The binder covered a helical face of the target, TFIIB zinc-binding, running from a mostly polar patch, along a stretch of valines and charged side chains, to a hydrophobic patch bordered by an aspartate.

Target sequence: MSDIRLVNVVPIVNGWNDAAKKNLEEAKTLMASGNHLDYNKGVVKESVAKLVSGFADDLMKAPAVDPESRRPVSHWVLQRSVAYCERCRKGYRITNGGANVLTFSYCPNCGAKMEDNNA

The starting design was a 71-residue minibinder: SEKRVESAIEILREAAEPQAKNSKSFEEFAENFEELFEAVEAFLPGSKRIKAEYERILDEVKKEFEAKKNQ

A model of the two together, with the target as the first chain:
Amino acid sequence: MSDIRLVNVVPIVNGWNDAAKKNLEEAKTLMASGNHLDYNKGVVKESVAKLVSGFADDLMKAPAVDPESRRPVSHWVLQRSVAYCERCRKGYRITNGGANVLTFSYCPNCGAKMEDNNA
Amino acid sequence: SEKRVESAIEILREAAEPQAKNSKSFEEFAENFEELFEAVEAFLPGSKRIKAEYERILDEVKKEFEAKKNQ
């Protein structure tokens, strides 16, 4: 039930704003024609542009979800010369030619954000 | 969202005045105004508030055209 789906809204917003611009351009043409029926069609297009722009604005102003807020967190656990990621248990040797993974911000195996274990 | 419902209602109200003034008959007005309502319905389907306002405006404008006919 609580499925959360993250989407990039920018293409949707751009599509709506393009549609609004097209409607406004068409409204200008219709309202300039001198025909009363065309004028009323222009009012419709102008109104649709307002509606669509309002949705585009709302979508862009909606609170964004930071994907990083859902990233798991872990700590390095040092046992002898091997640093283990607490979360996925992958170990990395940190002496004699090994990269010092204690300086990494992320576990290379599971991607968890590695925070200081100052306790 | 309620904000978009209220905005849609205002859009309908704002369009109705110039469309009614530029229409030669209630039927002309109703055709163009229905087109606008259908566009609104596509974005906000099933809103009873919007439909009620649409119908209220139609009735109001119909009475206005009927009053002109009797003058």

Its first two helices and adjoining loops met the target from H36 to D58, and also reached the target's W16. All structures and binding effects here are computed estimates that only experiments could confirm.

The first step was S7E, at a helix 1 serine with no stable target contact. The mutant ranked lower. Its glutamate only grazed the target's K50, while binder E35 lost target V44 and binder F43 lost target L51, suggesting that the larger side chain disturbed neighbouring packing.

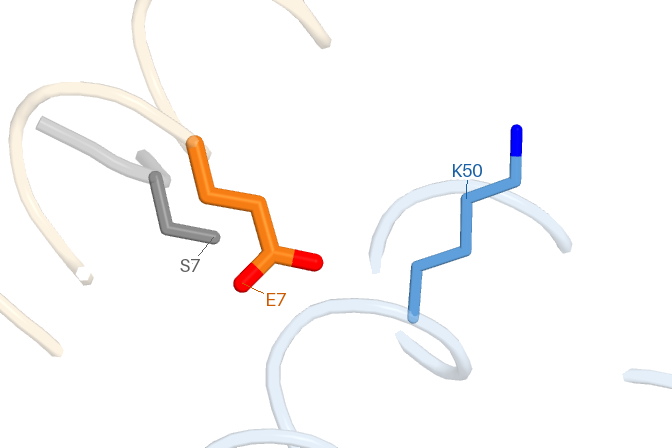
S7E near target K50, with the old side chain gray, the new one orange and target residues blue. Here and below, any dashes link polar atoms that lie close in one sampled model; the discussion ignores those that don't recur across predictions.

Next came K3N, P18I, Q19G and N22F. On the target, K3 had paired with D58, P18 had touched V43, Q19 had met V43 and hydrogen-bonded to N40, and N22 had rested against Y39. The design came out far behind in the prediction, with no reliable binding pose. Weakening both ends of the interface at once may have been too much.

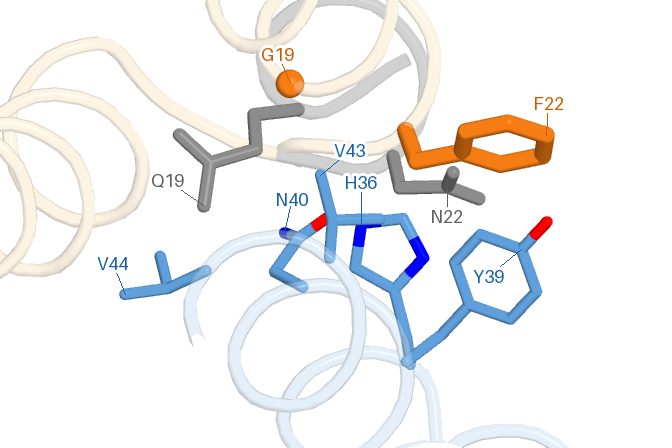
N22F and Q19G with target H36, Y39, N40, V43 and V44.

K3Y, R4A, K24A and A39G were tried together. K3 and R4 had formed salt bridges to target D58, with R4 also lying across G54 and F55; K24 had touched target H36, and A39 had skimmed V48 and L51. Predicted affinity decreased sharply, and the binder could not be placed with confidence. Removing the positive charges beside D58 was a plausible cause, though glycine may also have loosened helix 2.

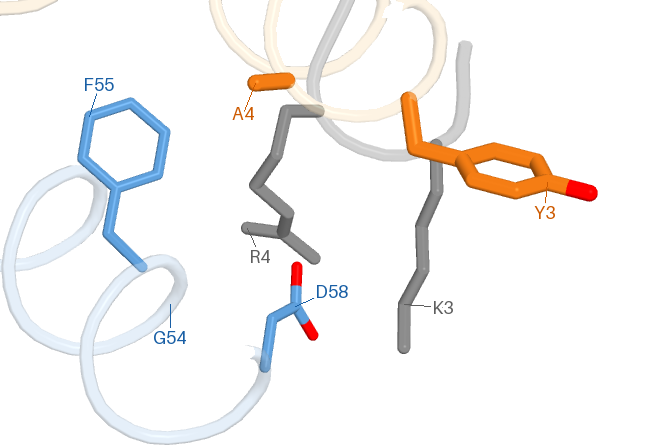
R4A and K3Y with target G54, F55 and D58.

The following step combined K24E, N32D, K48P and A67E. K24 had lain against target H36 and N32 against N40, while the other two, in helix 3, had no lasting target contact. This design ranked higher and became the parent sequence. E24 and D32 kept the old contacts, and D32 added a salt bridge to target K41. That pairing may explain the gain, although it was never tested alone.

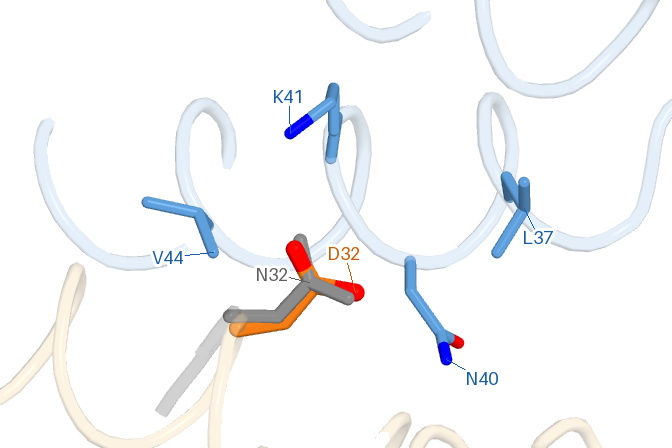
N32D with target L37, N40, K41 and V44.

P18R replaced a helix 1 proline that by then only brushed target Y39 and N40. Predicted affinity increased, and the mutation was carried forward. The arginine lay against target V43 and formed a salt bridge with E46. These gains apparently outweighed its proximity to the like-charged K50 and the loss of binder E35's pairing with target K41.

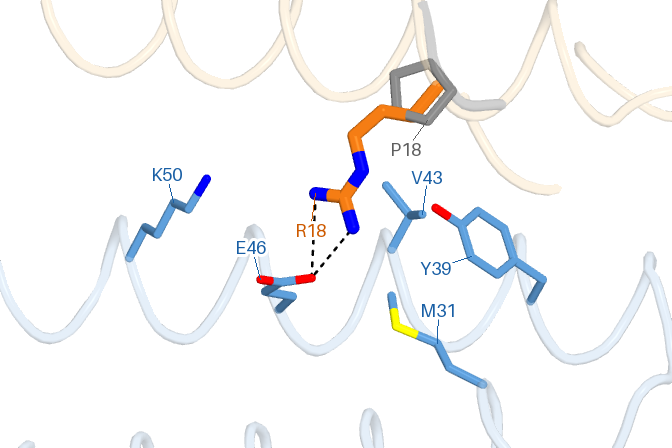
P18R with target M31, Y39, V43, E46 and K50.

N22W changed a loop asparagine that touched target H36 and Y39 and hydrogen-bonded to N40 and the H36 backbone. It ranked worse than the parent sequence. Tryptophan touched H36 and N40 but gave up Y39 and the hydrogen bonds, so the bulky ring probably fitted this turn poorly.

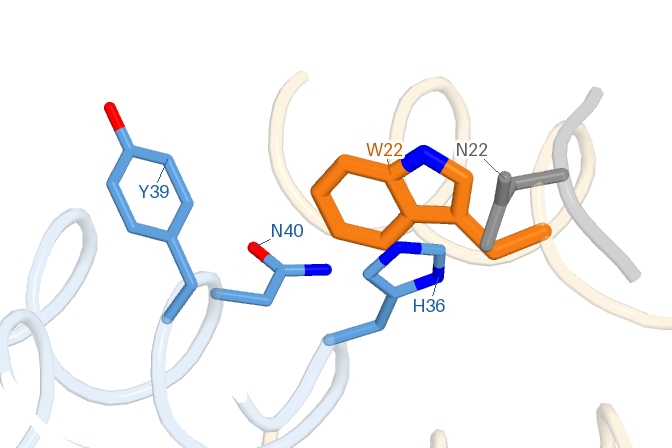
N22W with target H36, Y39 and N40, the old binder superposed on the new pose.

E31A removed a helix 2 glutamate that had no persistent target contact. The ranking was essentially unchanged, and the parent sequence stayed. Alanine made no contact either, as expected for a position outside the interface.

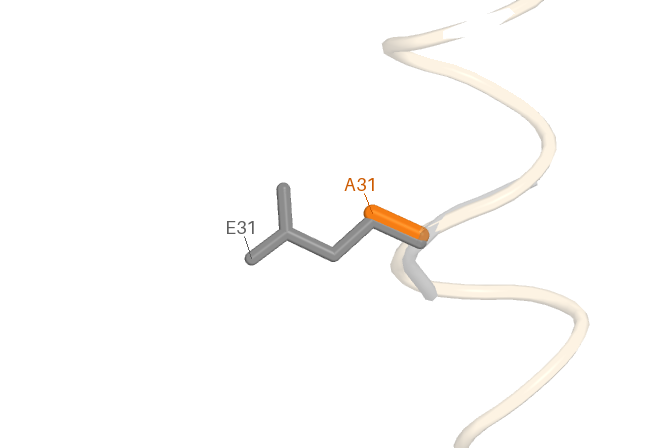
E31A, with no target residue close enough to be drawn.

Q19I, N22P, E64L and K68R followed. Q19 had touched target N40 and V43 and hydrogen-bonded to the N40 backbone, N22 had engaged H36, Y39 and N40, and the helix 3 pair lay off the interface. The combination came out ahead in the prediction and became the new parent sequence. I19 kept the packing and made a backbone hydrogen bond to N40, while P22 retained only Y39. Isoleucine may suit the valine surface and proline may stiffen the loop, but the contacts alone did not explain the gain.

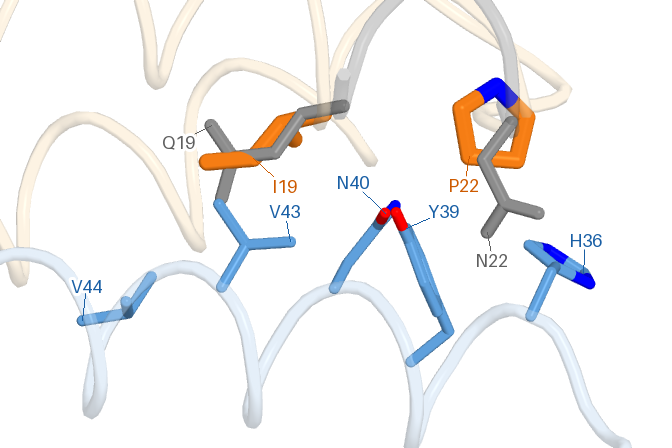
Q19I and N22P with target H36, Y39, N40, V43 and V44.

In the next step, E6D, E24V, L44F and E67A, only two of the old residues had touched the target: E24 at H36 and L44 at F55. Predicted affinity decreased. F44 stayed on F55, but V24 shifted to target L37, and hydrogen bonds from binder S23 to N40 and binder E28 to H36 disappeared. The loop made new contacts with H36 and Y39, which apparently did not compensate.

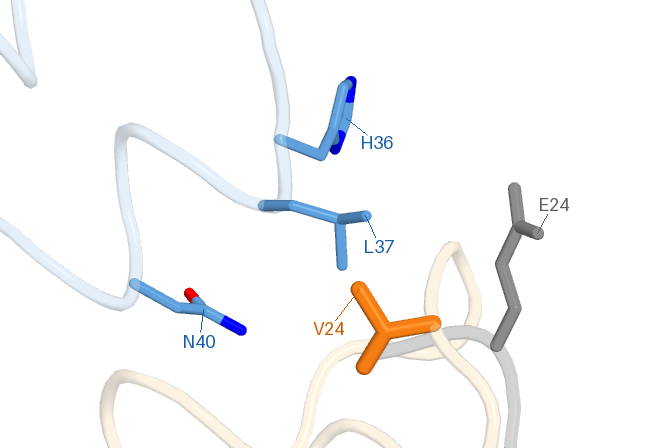
E24V with target H36, L37 and N40.

A15G altered a helix 1 alanine in light contact with target V43 and S47. The mutant came out behind in the prediction. Its contacts looked the same, so the cost may have been glycine's poor helix propensity.

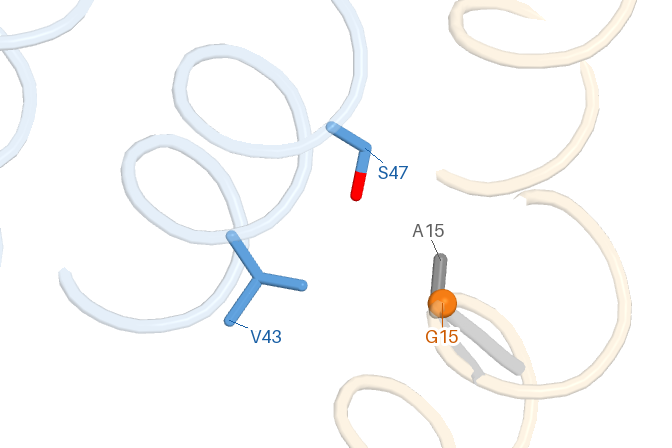
A15G with target V43 and S47.

Then came E14I, E24L, E28L and L36F. E14 had paired with target K50, E24 had touched H36, E28 had met L37 and hydrogen-bonded to H36, and binder L36 had sat against S47. The design ranked far lower. L24 kept H36 and F36 reached target V48, but I14 and L28 lost their partners, and binder R4 came away from G54 and D58. Extra hydrophobic surface seemed a poor exchange for these polar interactions.

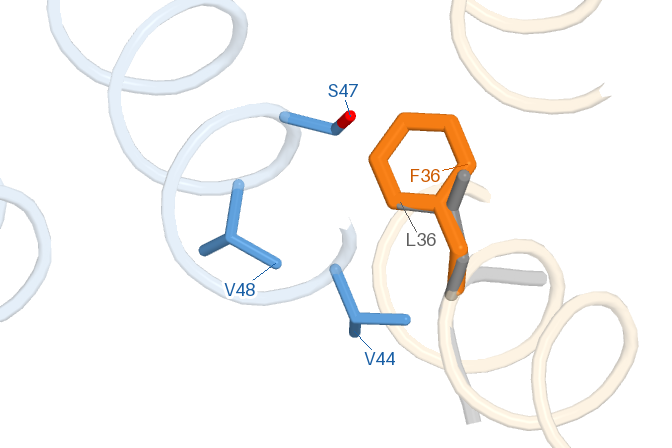
Binder L36F with target V44, S47 and V48.

R4Q changed only the arginine that spanned target G54, F55 and D58. Predicted affinity fell. Glutamine kept just F55, and being shorter and neutral it could not form the salt bridge to D58, the likely reason for the loss.

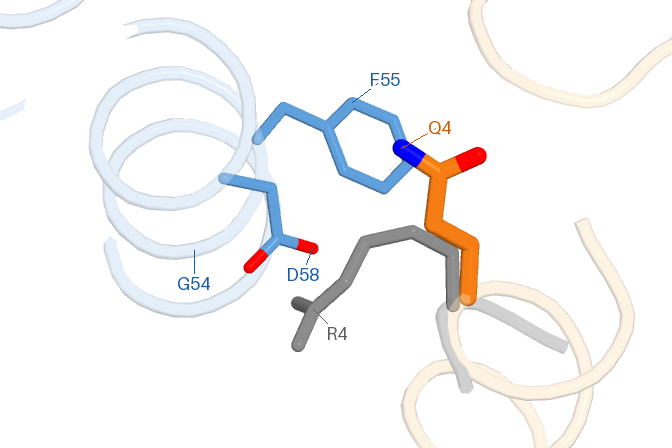
R4Q with target G54, F55 and D58.

I19R, P22N, L44F and I50V came next. I19 had contacted target N40 and V43, P22 had touched Y39, L44 had met F55, and binder I50 had no stable target partner. This variant ranked worse. R19 extended to target V44, N22 regained its hydrogen bonds and F44 kept F55. However, binder E24, D32 and E35 lost target H36, K41 and V44 respectively, perhaps because the arginine crowded that region.

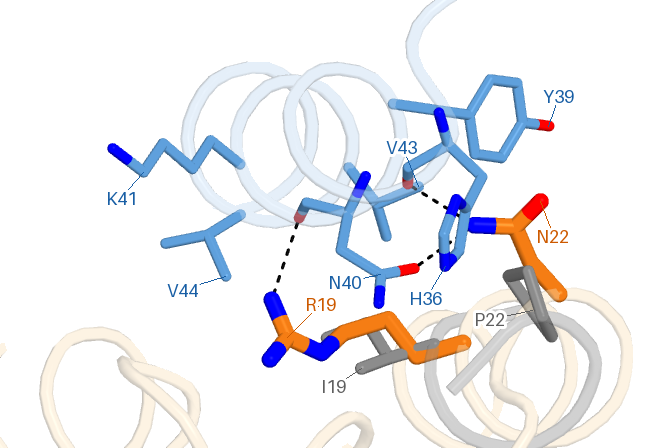
I19R and P22N with target H36, Y39, N40, K41, V43 and V44.

Another step joined R4Q with I11L, E14D and L36N. Besides R4's hold around target D58, this involved I11 against S47, K50 and L51, E14's salt bridge to K50, and L36 against S47. It finished far behind in the prediction. Q4 again kept only F55, L11 lost S47, and D14 no longer reached K50. Binder N36 touched target V44 and hydrogen-bonded to S47, but the central losses probably compounded the cost of R4Q.

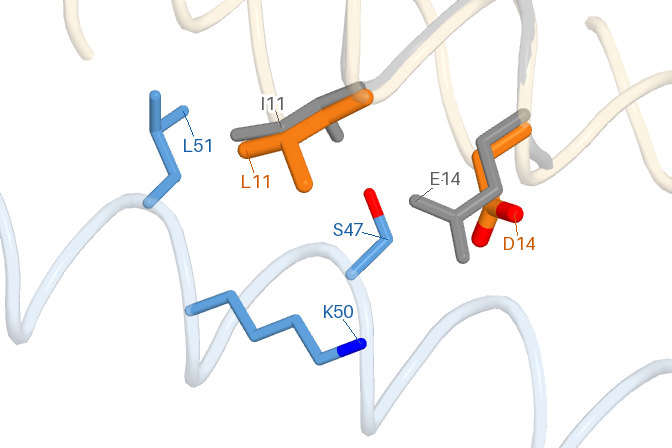
I11L and E14D with target S47, K50 and L51.

R4S, E14D, S23A and F43L were then combined. R4 and E14 had paired with target D58 and K50, S23 had hydrogen-bonded to N40, and F43 had nestled among W16, L51, V52 and F55. The result ranked lower. D14 held its salt bridge this time, but S4 touched only F55, A23 lost the hydrogen bond, and L43 no longer reached W16 or V52. Any of these shortened side chains could have contributed.

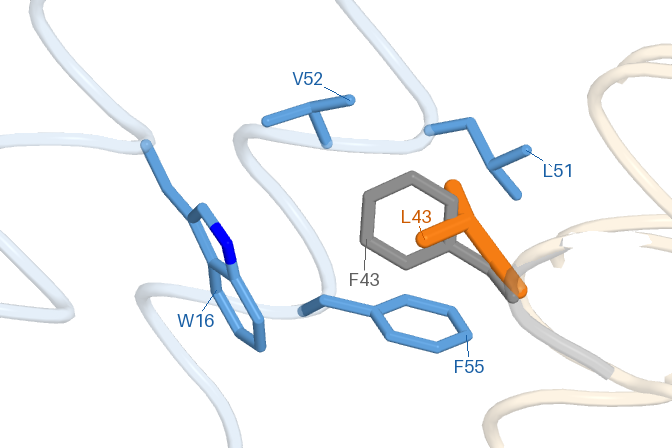
F43L with target W16, L51, V52 and F55.

R4V, A15I, S23L and E28H changed the arginine at target D58, the alanine skimming V43 and S47, and the residues hydrogen-bonding to N40 and H36. Predicted affinity decreased greatly, and no dependable pose emerged. Lost polar anchors and added bulk at position 15 were possible causes that could not be separated.

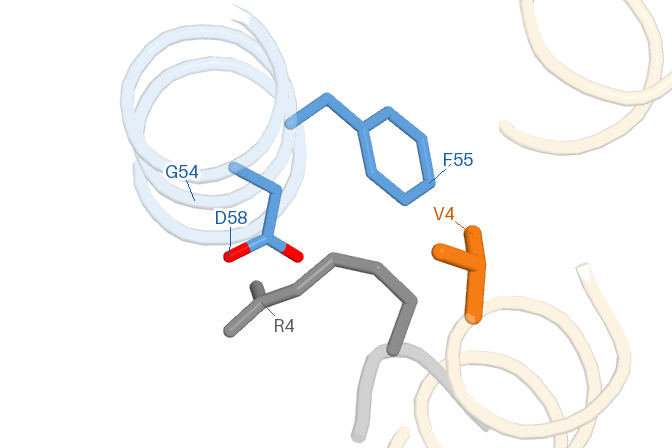
R4V with target G54, F55 and D58.

The best design carried P18R, Q19I, N22P, K24E, N32D, K48P, E64L, A67E and K68R. It ranked far higher than the start, with a confidently predicted interface.

Final sequence: SEKRVESAIEILREAAERIAKPSESFEEFAEDFEELFEAVEAFLPGSPRIKAEYERILDEVKKLFEERKNQ

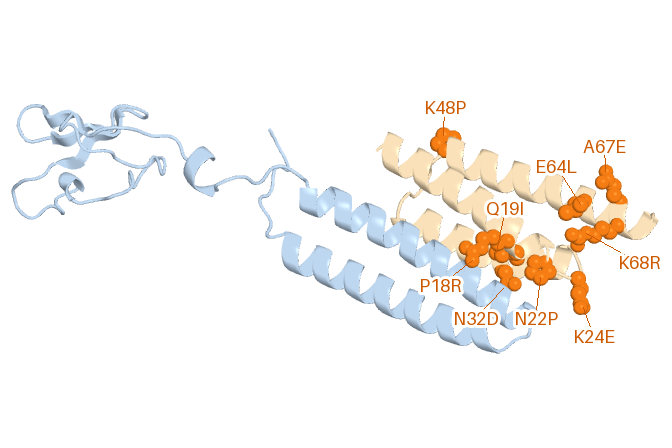
The final complex, with the target pale blue, the binder pale orange and side chains that differ from the start as orange spheres.

For this target, the predictions favored a hydrophobic centre flanked by complementary charges. The clearest evidence, from single mutations, supported binder R4 facing target D58, R18 facing E46 and V43, and alanine over glycine at 15. Less directly, they favored acids at binder 14 and 32 for target K50 and K41, hydrogen bonds from binder S23 and E28 to N40 and H36, and I19 with P22 beside V43 and Y39. Binder I11 and L36 covered the middle of the target helix, while an aromatic at 43 filled the patch of W16, L51, V52 and F55. The predictions argued against glutamate at 7, tryptophan at 22, neutralizing position 4, and trading several polar anchors for hydrophobic bulk.